The target is a ferredoxin from Verrucomicrobiota, possibly a single domain of it.

Target sequence: MGLIFGDSNTNINGLNINFMADIANRYPENVTGKFYVDNQCIDCDLCRETAPDNFTRNDDGGYSYVYKQPTTPDEEARCKEAMEGCPVEAIGNNGP

Starting nanobody, numbered sequentially rather than by an antibody scheme: QVQLQESGGGLVQPGGSLRLSCAASGDISKFYYEGWYRQSPGKQRELVATILRNGRTFHVYSVKGRFTISRENAKNAWYLQMNSLKPEDTGVYYCHALISFSRSSWGQGTQVTVSS

The two are predicted to dock like this:
Amino acid sequence: MGLIFGDSNTNINGLNINFMADIANRYPENVTGKFYVDNQCIDCDLCRETAPDNFTRNDDGGYSYVYKQPTTPDEEARCKEAMEGCPVEAIGNNGP
Amino acid sequence: QVQLQESGGGLVQPGGSLRLSCAASGDISKFYYEGWYRQSPGKQRELVATILRNGRTFHVYSVKGRFTISRENAKNAWYLQMNSLKPEDTGVYYCHALISFSRSSWGQGTQVTVSS
């Protein structure tokens, strides 16, 4: 997962990479685990409404982050829904 | 099921303007967000702009300052005002809405062509 901007200015696959969450750009407040929010977040309220047990807002920074990884099948499903609904694809599931 | 219909595409010279409209068949006031995407020749579909339920907007860098998304809840419609158009803005523009957390809808697309 290298730096995308410098390598992909003319690559069609680079546009796809720019639309995916990048673990290297995740916010520091994300707790360890597969779900995370990266710095593409535009502070919409969707993920916090979809999975309120797992996502919260950094009020100072104006972005979302994962404060609790899902521990039940229902929480897992809601985190996946939050990830799929993000308009800027700022939520990933390939975290440590 | 909410249906979306785009209008306002066409052929325009560089530097010109167009206004795209998206009409929804239902009440948009409770949608999570509405947006515009585009697909240029030979490329994959990309986000252009989105407007959130709370009224905040986001525009991608390539259109910031030139395009403006807006919404009229009373008309169940949202718009993309496109100014200072460039040939690289050519493509099919789709309106999109996330209606609820598992349900979205896409329009059929409207062609925008910017050429002399």

Every structure and binding outcome here is a computer prediction, with nothing measured at the bench.

## Candidate 1: position 101

We begin in CDR3 with F to V at position 101, where phenylalanine rests against the target's helical T50 and E81. Placed in the starting design, this edit shifts predicted binding favorably, giving us a new parent to build on. Valine keeps only E81, and the binder moves, its E46 leaving target F19. A smaller side chain may let it settle more comfortably.

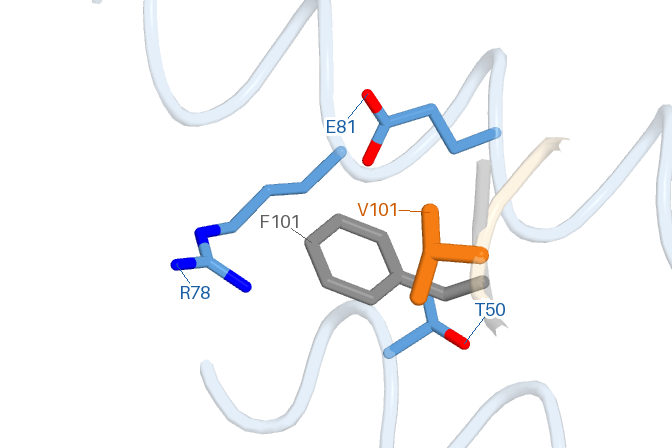
F to V at position 101 near target T50, R78 and E81, with the old side chain gray, the new one orange and target residues blue. These views use one predicted model apiece and draw its polar contacts as dashes; the text counts only contacts that most of the models share.

## Candidate 2: position 52

Next is L to A at position 52, in CDR2, where leucine touches C44 in a target loop. Introduced into the parent, it produces a predicted gain in binding, and we keep it. Alanine reaches both I42 and C44, while binder Y32 gains target D45 and E49, though R56 gives up backbone hydrogen bonds. Removing bulk probably lets the loop sit closer.

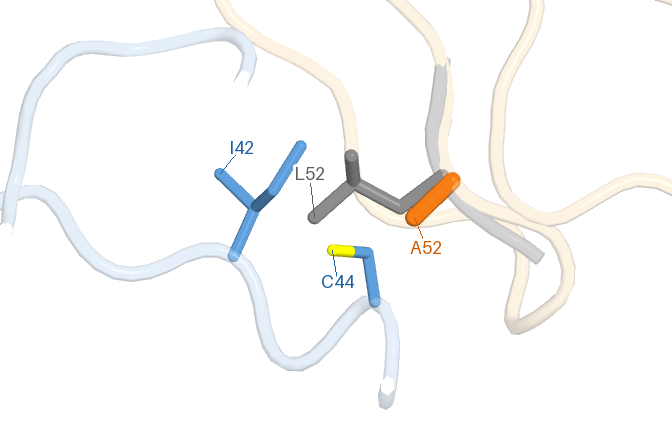
L to A at position 52 by target I42 and C44, with the old binder overlaid on the new pose.

## Candidate 3: positions 32 and 102

Now we pair Y to H at position 32 with S to Y at position 102. The CDR1 tyrosine lies against target D45, L46 and E49, hydrogen bonding to E49; the CDR3 serine has no steady partner. Our model estimates that the pair sharply diminishes binding. Y102 hydrogen bonds to target E81, but H32 loses L46, and the shifted binder loses R53's salt bridge to E49. This candidate alone cannot apportion blame.

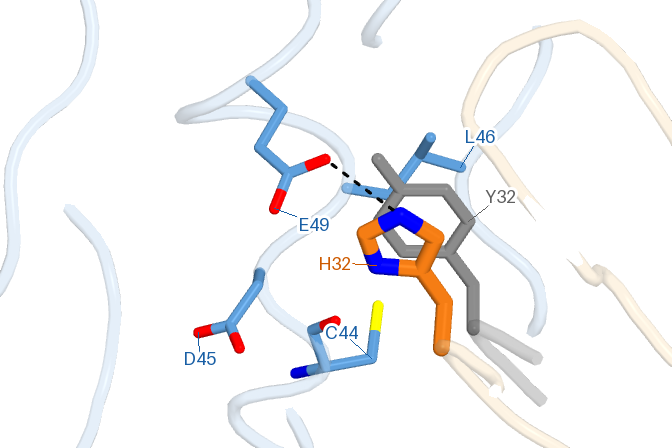
Y to H at position 32 among target C44, D45, L46 and E49.

## Candidate 4: position 32

Here is Y to H at position 32 alone, replacing the same ring over target D45, L46 and E49. Its predicted binding is far weaker than the parent's. Histidine hydrogen bonds to D45 and touches E49 but misses L46, so the smaller, more polar ring seems to cover too little.

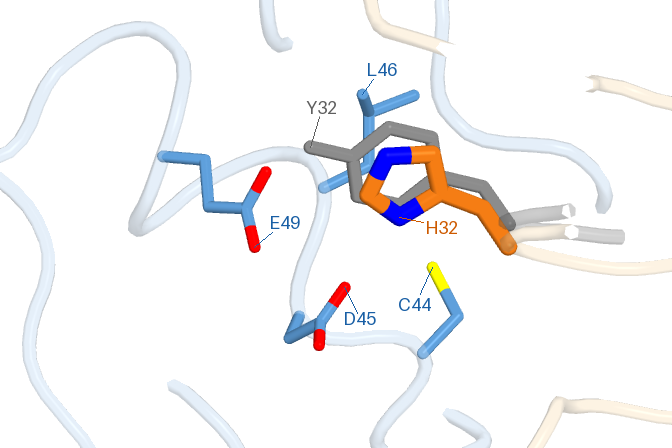
Y to H at position 32, on its own, beside target D45, L46 and E49.

## Candidate 5: position 32

Take Y to L at position 32, removing the hydroxyl that can bond to target E49. The computed verdict is detrimental. Leucine holds only L46, and the binder shifts, breaking polar contacts made by its Y33, R53 and N54. Hydrophobic contact alone appears insufficient.

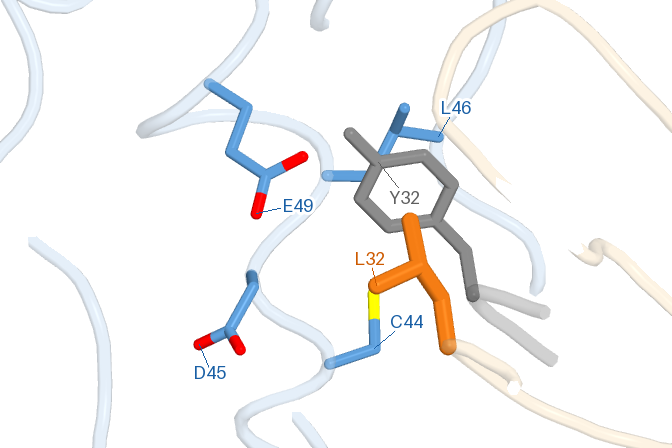
Y to L at position 32 near target D45, L46 and E49.

## Candidate 6: position 56

Consider R to F at position 56, in CDR2. Arginine leans on target I42 and hydrogen bonds to the backbone of C41 and G62. In the parent, this edit moves predicted binding the unfavorable way. Phenylalanine retains I42 but has no side-chain donors, which likely explains the loss.

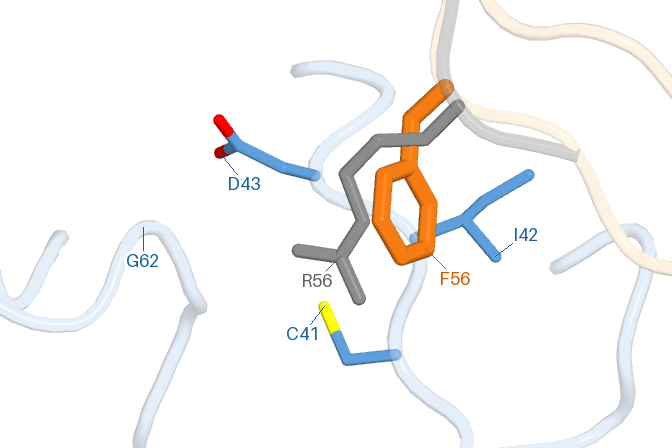
R to F at position 56 beside target C41, I42, D43 and G62.

## Candidate 7: position 53

Nearby is R to M at position 53, where arginine forms salt bridges with target D45 and E49. It produces a large predicted loss in binding. Methionine finds no lasting contact, suggesting that this acidic patch needs the charge as well as the length.

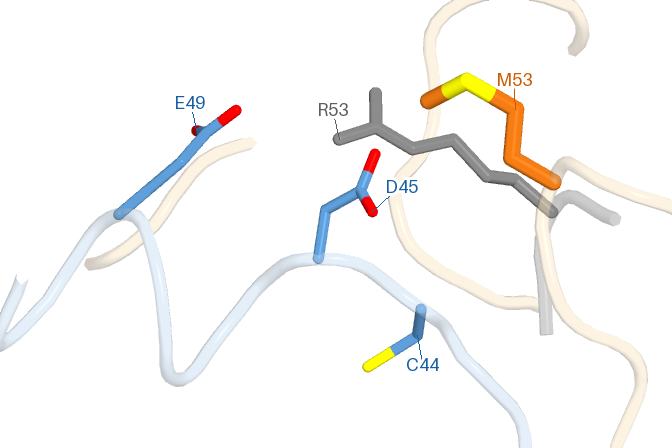
R to M at position 53 facing target D45 and E49.

## Candidate 8: position 32

Y to K at position 32 puts a positive charge where tyrosine spans target D45, L46 and E49. The model estimates that binding falls steeply. Lysine bridges both acids but leaves L46, while binder R53 loses E49, and Y33 and N54 lose backbone hydrogen bonds. The new charge may simply compete with R53.

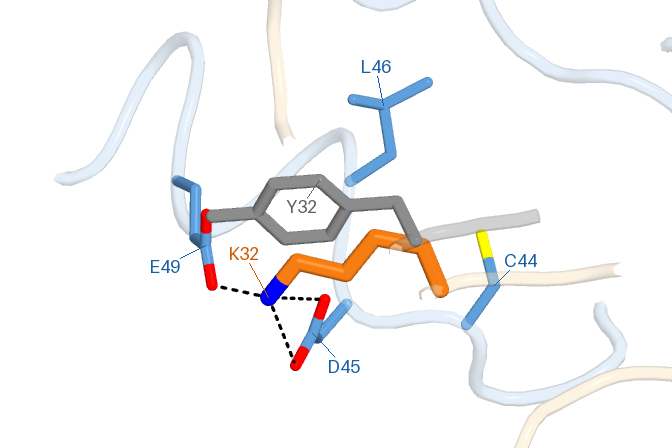
Y to K at position 32 among target D45, L46 and E49.

## Candidate 9: position 58

We turn to F to W at position 58, in CDR2, where the ring sits on the target's loop residue V88. Predicted binding is on par with the parent's, so phenylalanine stays. Tryptophan makes the same contact, and its extra area apparently adds nothing.

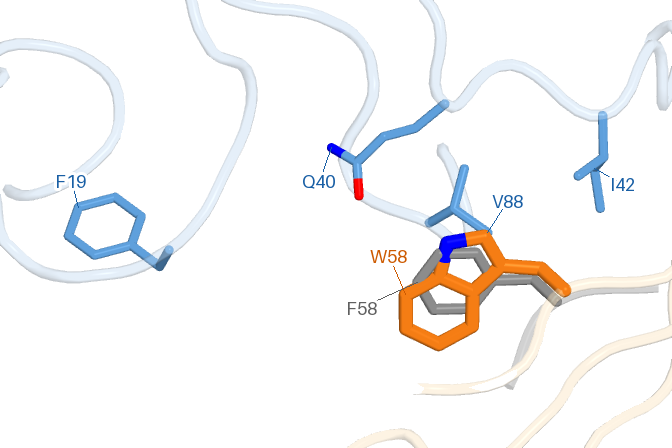
F to W at position 58 near target F19, Q40, I42 and V88.

## Candidate 10: position 32

Y to I at position 32 offers a branched hydrocarbon to tyrosine's partners, target D45, L46 and E49. The prediction comes back as detrimental. Isoleucine touches only C44, probably lacking the reach and polarity to serve the other residues.

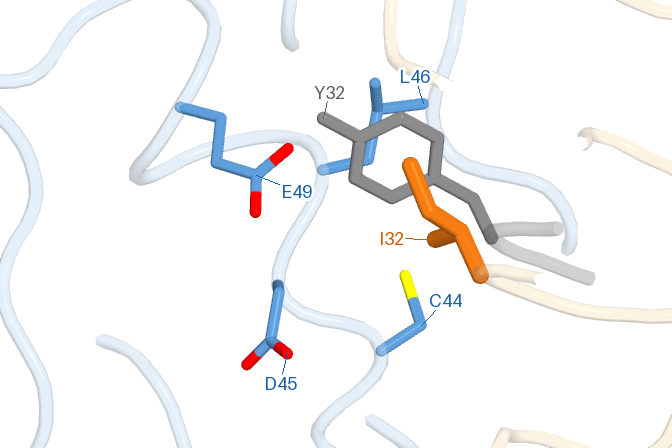
Y to I at position 32 beside target C44, D45, L46 and E49.

## Candidate 11: positions 33 and 98

This candidate combines Y to A at position 33 with L to Y at position 98. In CDR1, Y33 touches target P87 and hydrogen bonds to the G85 backbone; in CDR3, L98 touches L46. Together they shift predicted binding favorably, and both enter the parent. A33 keeps only P87, while Y98 spans L46 and P87. The binder repositions, its L47 gaining target V88 and its T50 gaining I42 and P87, though R53 loses E49. We cannot credit either edit from this comparison.

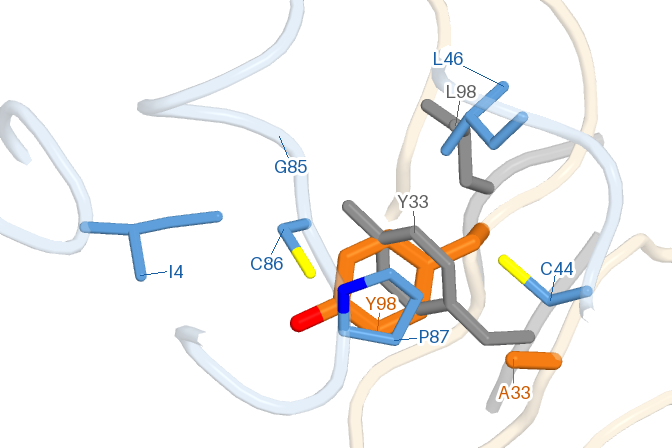
Y to A at position 33 and L to Y at position 98 around target L46, G85 and P87.

## Candidate 12: position 52

Now comes A to Y at position 52, where the methyl group nestles against target I42 and C44. The edit brings a large predicted loss in binding. The model cannot place this binder reliably, so we have no new contacts to read, but crowding is a plausible cause.

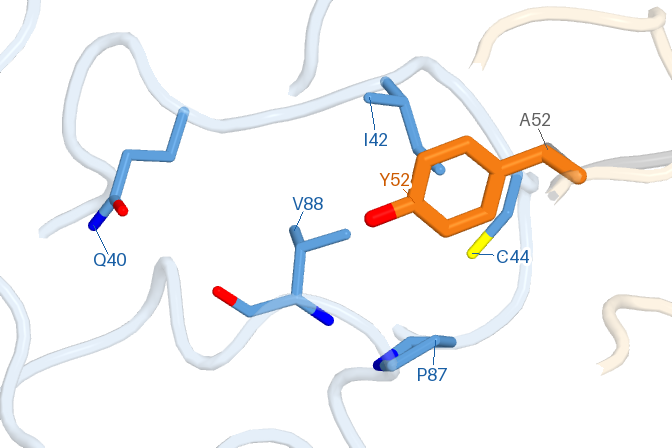
A to Y at position 52 near target I42 and C44, with the variant overlaid on the parent's pose.

## Candidate 13: positions 32 and 58

We couple Y to W at position 32 with F to L at position 58. Tyrosine covers target D45, L46 and E49, and phenylalanine now touches Q40 and V88. Our model estimates diminished binding. Both replacements keep those neighbors, but position 32's hydrogen bond to E49 disappears, as does R53's bridge to D45. Either edit could be responsible.

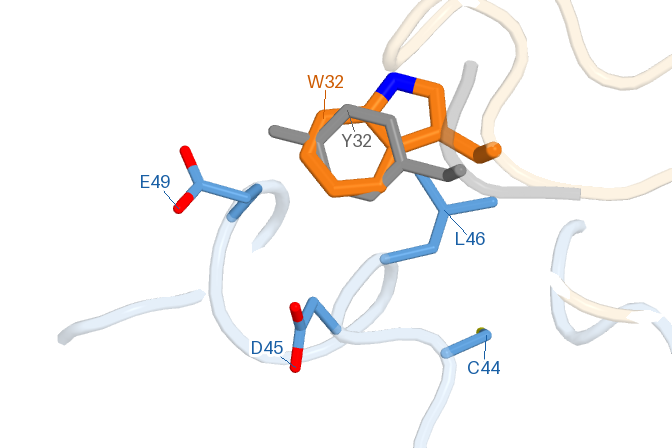
Y to W at position 32 over target D45, L46 and E49.

## Candidate 14: position 98

Y to L at position 98 restores the original residue where tyrosine touches target L46 and P87. This variant is predicted to bind more weakly than the parent. Leucine has the same partners, but the binder shifts, its L47 trading target V88 for F19. Tyrosine therefore helps in this setting, perhaps by filling the space better.

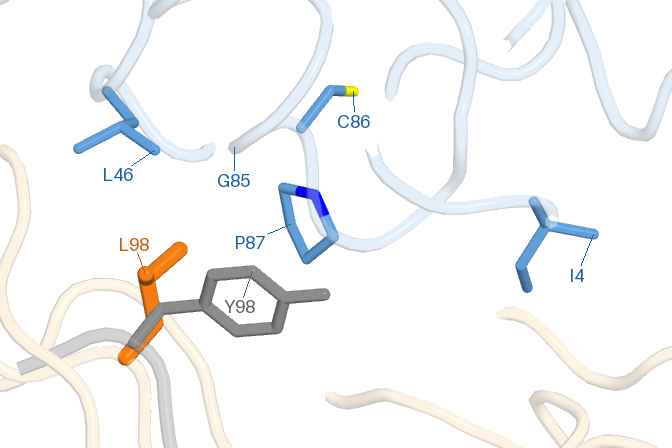
Y to L at position 98 near target L46, G85 and P87.

## Candidate 15: positions 33 and 57

Next we make A to Y at position 33 and T to D at position 57. Alanine touches target P87, while the CDR2 threonine only grazes I42. The computed verdict is beneficial, and both edits carry forward. Y33 adds C44 and recovers the G85 backbone hydrogen bond; D57 remains peripheral. In the shifted pose, R53 regains target E49 and F58 gains F19, while binder L47 and T50 give up contacts. Tyrosine is the tempting explanation, but neither edit is tested alone.

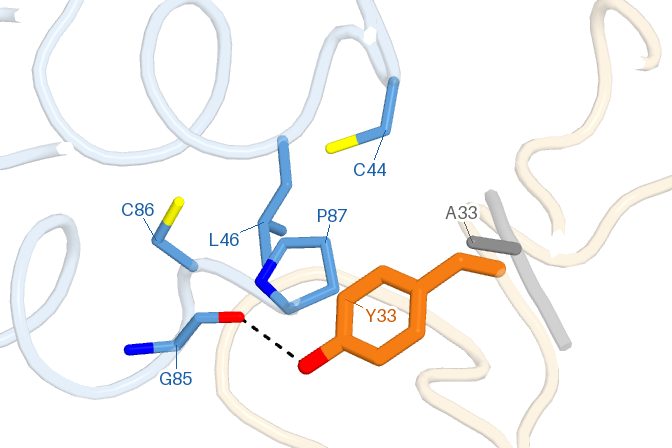
A to Y at position 33 among target C44, G85 and P87.

## Candidate 16: positions 98 and 101

In CDR3 we try Y to K at position 98 with V to A at position 101. Tyrosine rests on target L46 and G85, valine on E49 and T50. Placed in the parent, the pair shifts predicted binding unfavorably. Lysine keeps only L46, alanine merely brushes L46 and T50, and binder S102 loses its hydrogen bond to E81. Thinner packing may be the cause, with each edit's share unknown.

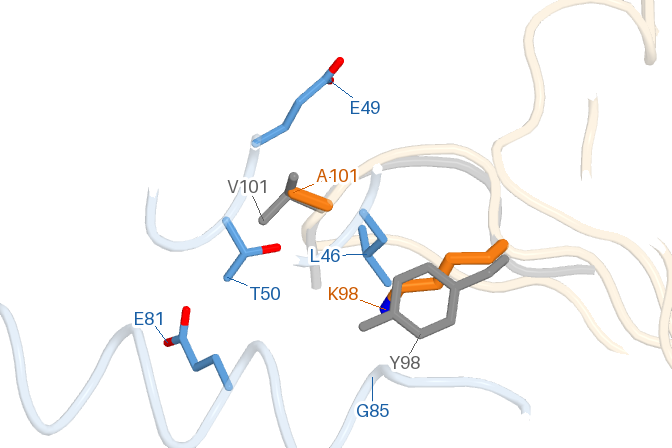
Y to K at position 98 and V to A at position 101 near target L46, E49, T50 and G85.

## Candidate 17: position 52

A to L at position 52 returns leucine to the spot against target I42 and C44. It produces a heavy loss in predicted binding. Leucine touches both, but the binder moves: Y33 loses target C44, R53 loses D45, and N54 loses the D43 backbone. The bulk seems to push neighbors out of register.

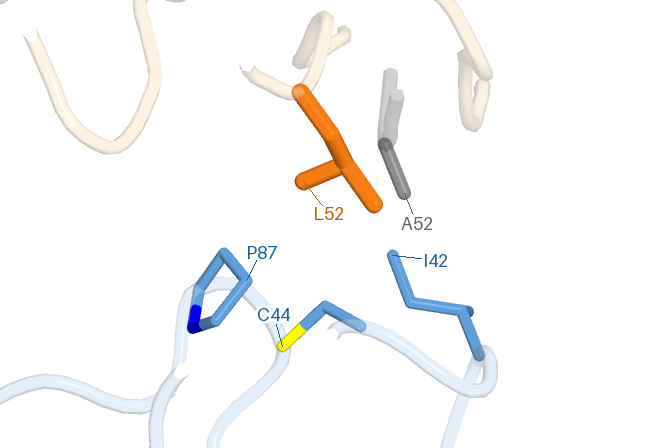
A to L at position 52 against target I42, C44 and P87.

## Candidate 18: position 32

Y to V at position 32 shortens the side chain lying across target D45, L46 and E49. The model estimates greatly diminished binding. Valine holds only L46, and as the binder shifts, Y33 leaves target C44 and V101 leaves E49. Valine is probably too short and nonpolar for this surface.

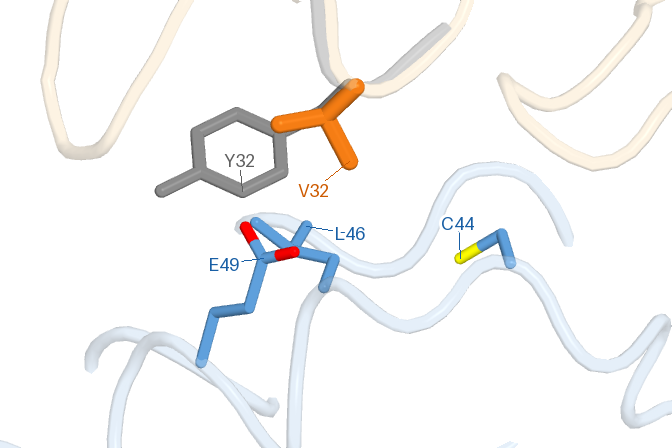
Y to V at position 32 near target C44, L46 and E49, with the old binder overlaid on the new pose.

## Candidate 19: position 58

Here we assess F to I at position 58, where the ring touches target F19 and V88. Predicted binding is far weaker than the parent's. Isoleucine keeps both partners, so the contacts do not explain the drop. Since tryptophan was tolerated, a flat aromatic face may matter.

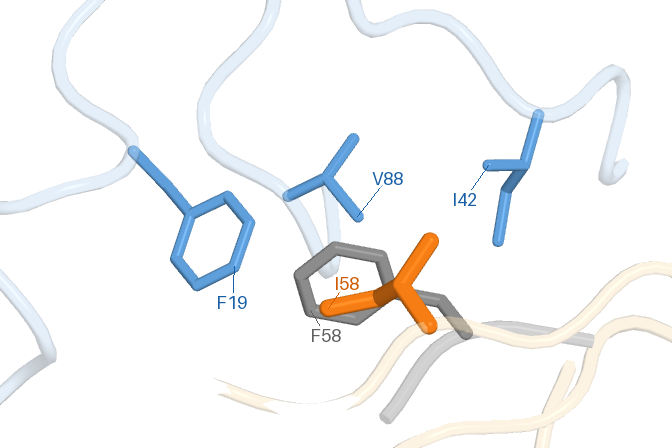
F to I at position 58 by target F19, I42 and V88.

## What this target wants

The best design is candidate 15, with a confidently modelled interface and predicted binding far better than at the start. It differs from the starting nanobody by carrying A52, D57, Y98 and V101.

Final sequence: QVQLQESGGGLVQPGGSLRLSCAASGDISKFYYEGWYRQSPGKQRELVATIARNGRDFHVYSVKGRFTISRENAKNAWYLQMNSLKPEDTGVYYCHAYISVSRSSWGQGTQVTVSS

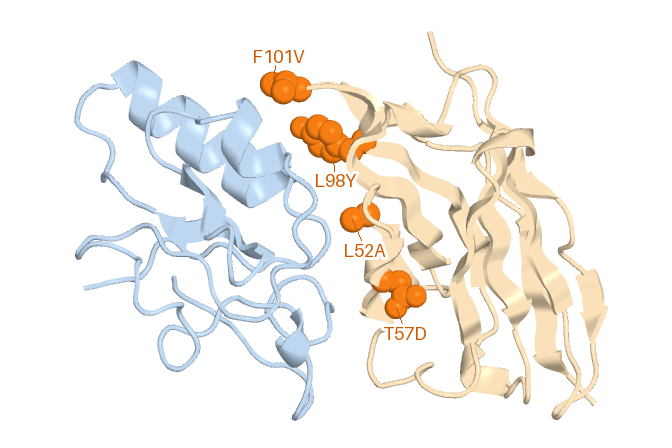
The final complex, with the target pale blue, the binder pale orange and side chains that differ from the start as orange spheres.

At the target's D45, L46 and E49 patch, the predictions favor tyrosine at binder position 32, combining broad packing with a hydrogen bond, and arginine at 53 for the salt bridges. Along the loop from C41 to C44, they favor a tiny residue at 52 and backbone hydrogen bond partners, supplied by N54 and R56.

Around target L46, G85 and P87, the preferred design uses tyrosines at 33 and 98. Position 58 appears to need an aromatic ring for target F19 and V88, and valine beats phenylalanine at 101, beside the target's T50. The value of D57 remains unresolved.

The predictions argue against bulk at 52, nonpolar replacements for the arginines at 53 and 56, isoleucine at 58, and trading Y32 for histidine, lysine or an aliphatic side chain.